Client: What is the target, and where is its binding site?

Consultant: It is transcription and mRNA export factor ENY2 from Sphaeropleales. The site spans several helices, mixing hydrophobic side chains with many arginines and lysines. All structures and outcomes here are computed predictions, not measurements.

Client: The target sequence is: MSSRVKNDAKEEEASAAAREVSLEAKIRHELIRSGERERLKRLLRDKLTECGWRDDVKQRCREYIQQRGRDNVTADDVVRHVRPQGRAAVPDSVKADLLMQIKSFMVQL

The starting design, a 65-residue minibinder and our first reference, is: MEFFSFEDVEEAGEKFWKEVEKKLAKILKAKKSGDKKKLKKKQKELIKHIFEGKTDLSLYEILSN

Structure prediction before any mutation:
Amino acid sequence: MSSRVKNDAKEEEASAAAREVSLEAKIRHELIRSGERERLKRLLRDKLTECGWRDDVKQRCREYIQQRGRDNVTADDVVRHVRPQGRAAVPDSVKADLLMQIKSFMVQL
Amino acid sequence: MEFFSFEDVEEAGEKFWKEVEKKLAKILKAKKSGDKKKLKKKQKELIKHIFEGKTDLSLYEILSN
């Protein structure tokens, strides 16, 4: 491969990286401008509340605090203990719904 | 239940969305390329970030409440 072809490929790689950063900025601006970022946050919170996930996580937090004693536990301790359980408890249907909403947003970009 | 400072909640939310923006950009590139395997892979990576990442949404929801 000639040095000229190699240099062209290197320039194309750098230009593609610059276009990707610009695309990220466009997505950020559109997420904020359209209100989609706030809408997705609210939608996910509502879905997790409806399926009982939030109540389940809050109860696990309360049980852990009671087990350790309020004076013997920090907020960071509670998060570290409960986080793996919360991740495992998210229903696949909630994940699928969120992906569908994101796909809908991306069509309009 | 307010175990976390405002700074912790705001920083976690910003890191979460910054990574979402990166992954959406990669999904758009894969869609334009027409490579269906790459598109599906990038979509799976976004879902993994949302629910299994360091600043996953479950932590963000706990902190924002």
């Amino acid at each position: 491969m000639s040095s000229r072809v190699k240099n062209d490929a290197k320039e194309e790689e750098a230009s593609a990286a610059a276009r990707e950063v610009s695309l990220e900025a466009k997505i950020r601006h559109e997420l904020i401008r359209s209100g989609e970022r706030e809408r997705l946050k609210r939608l996910l919170r509502d879905k997790l509340t409806e399926c009982g996930w939030r109540d389940d996580v809050k109860q696990r937090c309360r049980e852990y605090i009671q087990q350790r004693g309020r004076d013997n536990v920090t907020a960071d301790d509670v998060v570290r203990h409960v986080r793996p359980q919360g991740r495992a408890a998210v229903p696949d249907s909630v994940k699928a719904d969120l992906l569908m909403q994101i796909k809908s947003f991306m069509v309009q970009l | 239940m307010e175990f976390f400072s405002f700074e912790d909640v705001e920083e976690a939310g910003e890191k979460f969305w910054k990574e979402v923006e990166k992954k959406l950009a990669k999904i758009l590139k894969a869609k334009k390329s027409g490579d269906k395997k790459k598109l599906k892979k990038k979509q799976k990576e976004l879902i993994k970030h949302i629910f299994e990442g360091k600043t996953d949404l479950s932590l963000y929801e706990i902190l924002s409440n």

What does changing binder Leu24 to Met, in helix 1, do?

Consultant: It comes out far ahead in the prediction and becomes the reference. Leucine meets target Ile27 and Met106; methionine also reaches Leu31 and Ile102. Its longer, flexible chain probably fills this hydrophobic patch better.

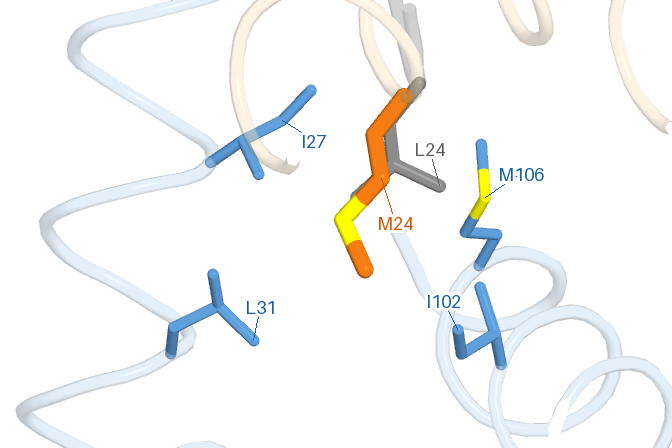
Leu24 to Met beside target Ile27, Leu31, Ile102 and Met106, with the old side chain gray, the new orange and target residues blue. Here and below, any dashes link polar atoms that lie close in one sampled model; the description keeps to bonds found in a majority of the models.

Client: And binder Phe51 to Tyr, in helix 2?

Consultant: The modelled interface deteriorates. Tyrosine keeps target Lys95, adding a backbone hydrogen bond, and meets Asp92, but loses Leu44, Val90 and Leu98. The enlarged, more polar ring may fit that hydrophobic surface poorly.

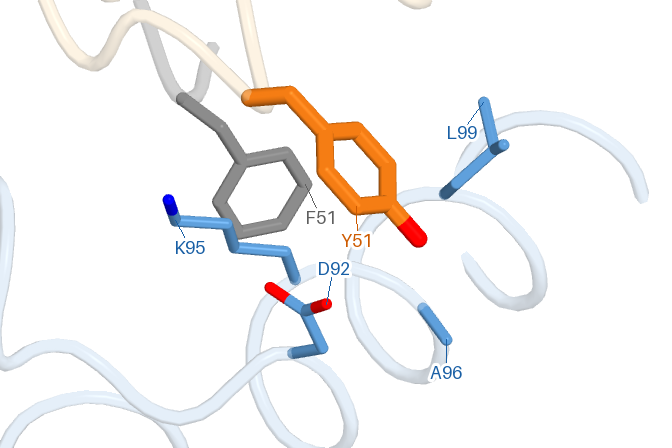
Phe51 to Tyr, overlaid near target Asp92, Lys95, Ala96 and Leu99.

Client: What about binder Phe3 to Leu with Leu57 to Lys?

Consultant: This design is expected to be a much weaker binder. Loop position 3 still grazes target Ala75, while position 57, in helix 2, loses its light contact with Leu44, and the binder shifts. Neither replacement can be singled out.

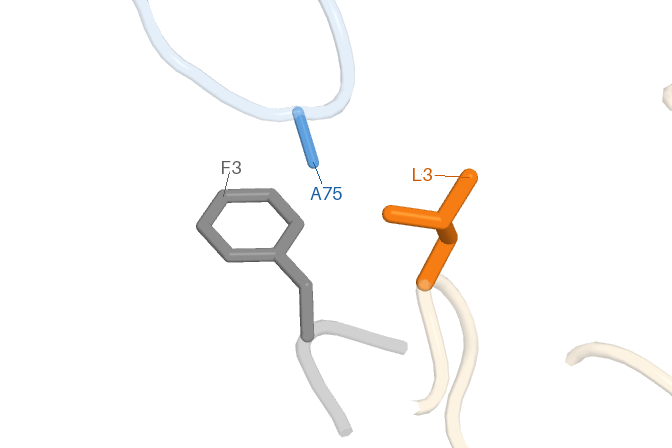
Phe3 to Leu, overlaid near target Ala75.

Client: Binder Phe3 to Thr with Glu52 to Asp?

Consultant: The pair falls behind in the prediction. Position 3 still brushes target Ala75, and position 52, in helix 2, keeps its backbone hydrogen bond to Arg87, so the contacts leave this unexplained.

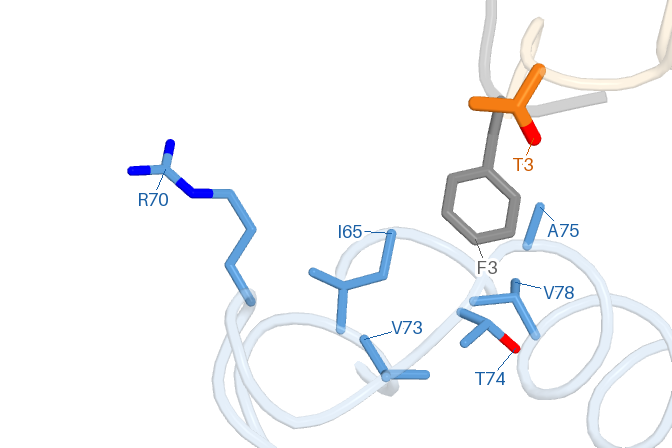
Phe3 to Thr near target Ile65, Arg70, Val73, Thr74, Ala75 and Val78.

Client: How does binder Glu61 to Gly fare?

Consultant: It is predicted to be tolerated, and the reference stays. This helix 2 glutamate only skims target Arg54, so glycine, with no steady contact, probably gives up little.

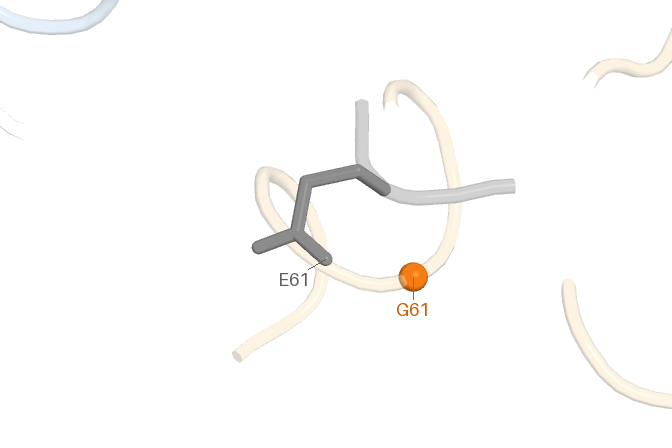
Glu61 to Gly, overlaid, with no target residue close enough to show.

Client: And binder Ile62 to His, next door?

Consultant: By the model, it is less likely to bind. A faint contact with target Val57 gives way to one with Lys41 as the binder repositions. The polar ring may be awkward to accommodate in the earlier arrangement.

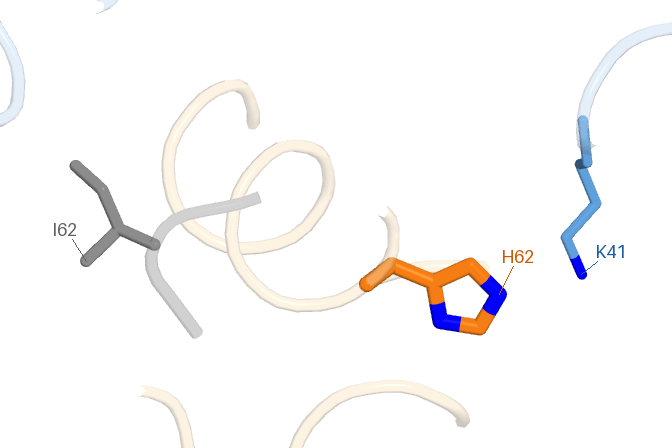
Ile62 to His, overlaid near target Lys41.

Client: What happens with binder Leu57 to Arg?

Consultant: It comes out behind in the prediction. The binder moves, and position 57 grazes target Arg83 instead of Leu44. Positive charge may suit this arginine-rich region poorly, consistent with the earlier lysine design.

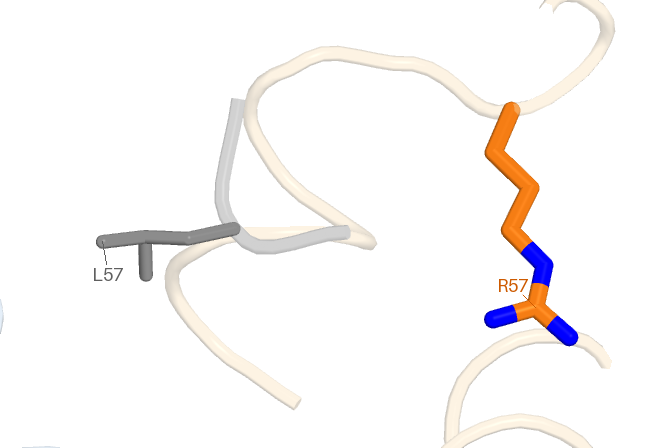
Leu57 to Arg, overlaid, with no target residue close enough to show.

Client: And binder Phe51 to Val?

Consultant: The modelled interface improves greatly, making this the reference. Valine keeps only target Val90, but binder Ile47 now reaches Leu98, and binder Glu52 forms a salt bridge with Arg87, though some polar contacts elsewhere disappear. Given the tyrosine result, a compact side chain may let helix 2 settle better than a ring does.

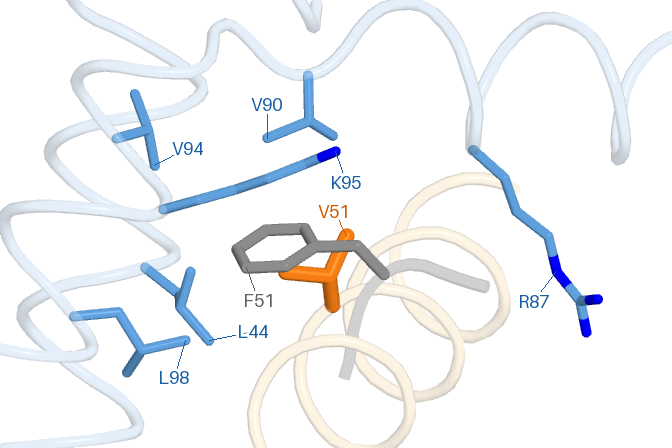
Phe51 to Val among target Leu44, Arg87, Val90, Val94, Lys95 and Leu98.

Client: What about binder Val20 to Lys, in helix 1?

Consultant: It is predicted to be severely damaging. Valine sits lightly against target Leu31; with lysine, the model cannot place the binder reliably. Burying a charge beside the hydrophobic patch is a plausible cause, though no contacts confirm it.

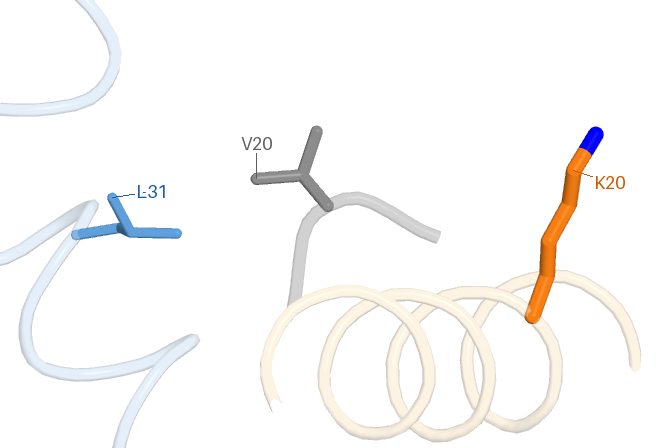
Val20 to Lys, laid onto the earlier pose beside target Leu31.

Client: Binder Ile27 to Leu, in the same helix?

Consultant: The prediction is about level, so the reference stands. Both rest against target Met106, which apparently accepts either hydrophobic shape.

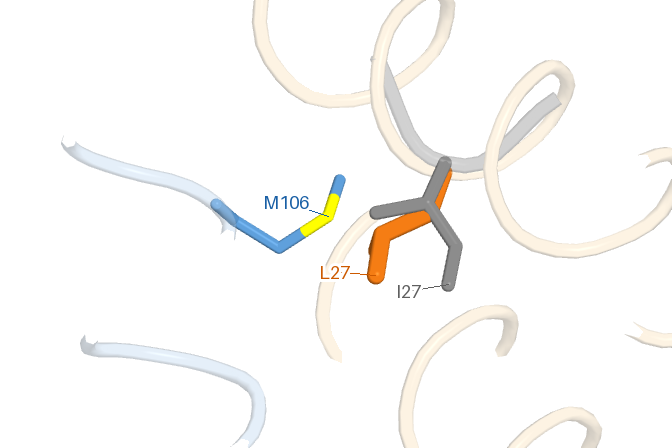
Ile27 to Leu beside target Met106.

Client: How about binder Glu52 to Ser with Leu59 to Arg?

Consultant: That design is far less likely to bind, by the model. Position 52 loses its salt bridge to target Arg87, and position 59, also in helix 2, leaves Val79, Val82 and Arg83. The binder shifts, and new contacts elsewhere apparently fail to compensate. Either replacement could be responsible.

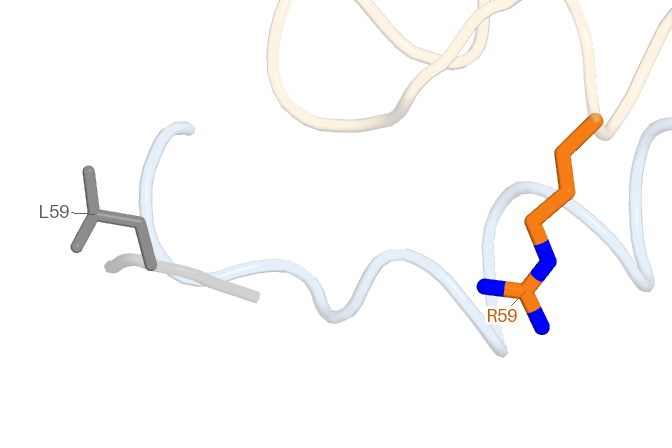
Leu59 to Arg, overlaid, with no target residue close enough to show.

Client: And binder Leu59 to Pro?

Consultant: The modelled interface deteriorates sharply. Proline keeps target Val79 but loses Val82 and Arg83, and distant hydrophobic contacts, including binder Met24 with target Leu31, also go. Proline has less reach and may distort the helix.

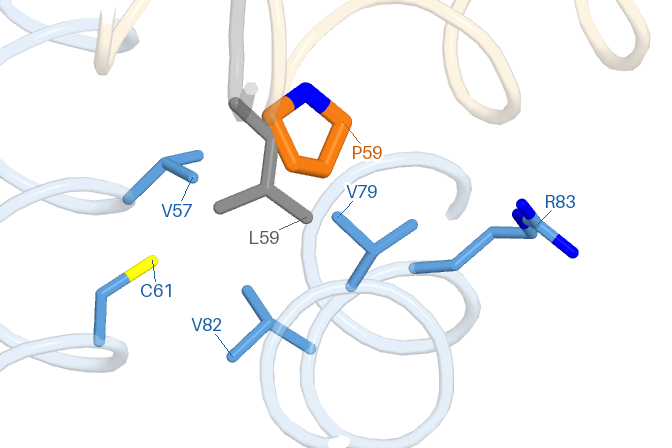
Leu59 to Pro near target Val57, Cys61, Val79, Val82 and Arg83.

Client: What of binder Glu21 to Asp with Ile62 to Ser?

Consultant: Together they are predicted to be tolerated, leaving the reference unchanged. In helix 1, aspartate keeps target Arg28 but loses Ile27 and the Arg37 salt bridge. Serine just brushes Lys58, where isoleucine meets Arg54, Val57 and Lys58. Those lost contacts seem dispensable, unless the replacements offset each other.

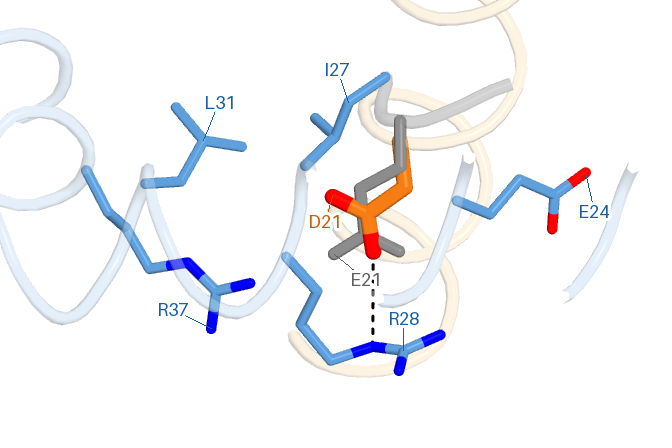
Glu21 to Asp near target Glu24, Ile27, Arg28, Leu31 and Arg37.

Client: Binder Lys22 to Glu, in helix 1?

Consultant: The prediction hardly moves, and the reference stays. Both contact target Glu24, and glutamate brings like charges together. Exposure to water may soften the repulsion.

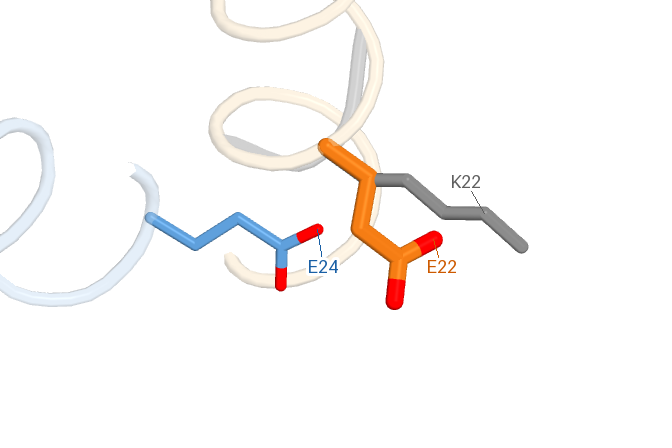
Lys22 to Glu beside target Glu24.

Client: And binder Gln43 to Val, in helix 2?

Consultant: Expected binding is about the same, so the reference holds. Shorter valine has less contact with target Leu99, perhaps balanced by gains elsewhere, such as binder Ile50 meeting target Ile102.

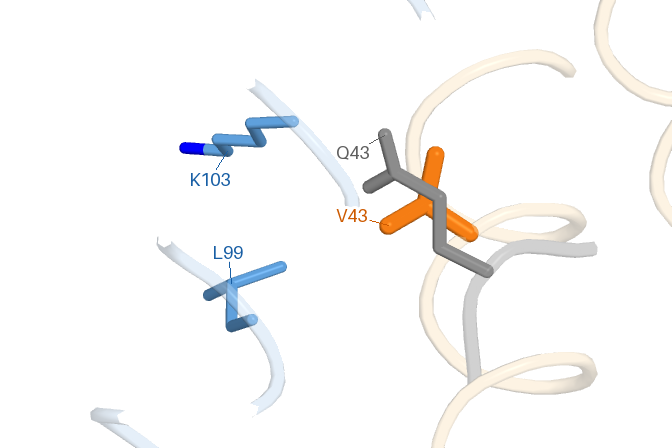
Gln43 to Val near target Leu99 and Lys103.

Client: What about binder Ile47 to Leu with Asp56 to Gln, both in helix 2?

Consultant: This is expected to be a stronger binder and becomes the reference. Leucine keeps target Lys95 and Leu98 but drops Leu99. Glutamine trades salt bridges with Arg83 and Arg87 for a hydrogen bond to Arg83. Binder Glu52 loses its salt bridge too, while binder Met1 gains target Ile65, Val73 and Thr74. Better overall seating may outweigh the losses, but neither replacement can take the credit alone.

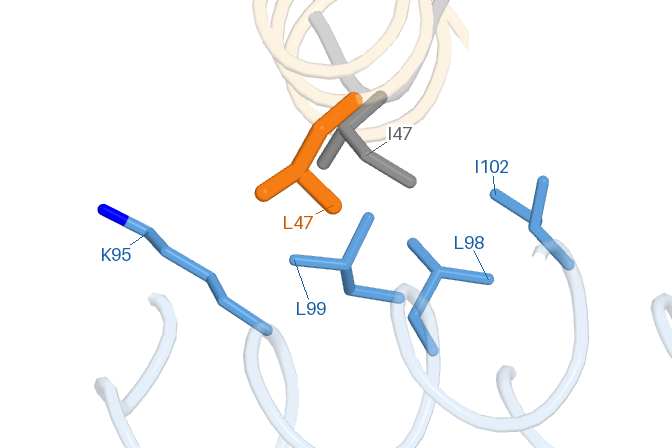
Ile47 to Leu near target Lys95, Leu98, Leu99 and Ile102.

Client: Which design is best overall?

Consultant: That one, with a confidently modelled interface, far ahead of the start in the prediction. It carries Leu24 to Met, Phe51 to Val, Ile47 to Leu and Asp56 to Gln: MEFFSFEDVEEAGEKFWKEVEKKMAKILKAKKSGDKKKLKKKQKELLKHIVEGKTQLSLYEILSN

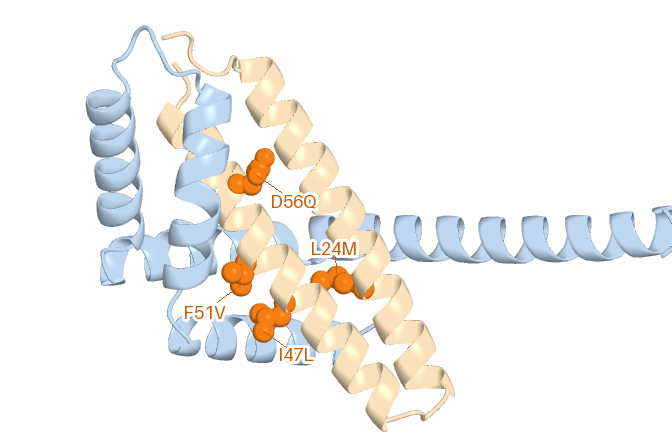
The final complex, target pale blue and binder pale orange, with side chains differing from the start as orange spheres.

Client: So what does this target want from a binder?

Consultant: The predictions favor well-fitted hydrophobic side chains on both helices. In helix 1, flexible Met24 covers target Ile27, Leu31, Phe105 and Met106, supported by binder Leu28 and either isoleucine or leucine at 27. In helix 2, compact Val51 suits target Val90, binder Leu47 and Ile50 meet target Leu98, and binder Leu59 lies against target Val79 and Val82. Salt bridges seem more negotiable, with neutral Gln56 serving at target Arg83.

The predictions argue against aromatic rings at binder position 51, lysine at 20, positive charge at 57, histidine at 62, and proline, or possibly arginine, at 59.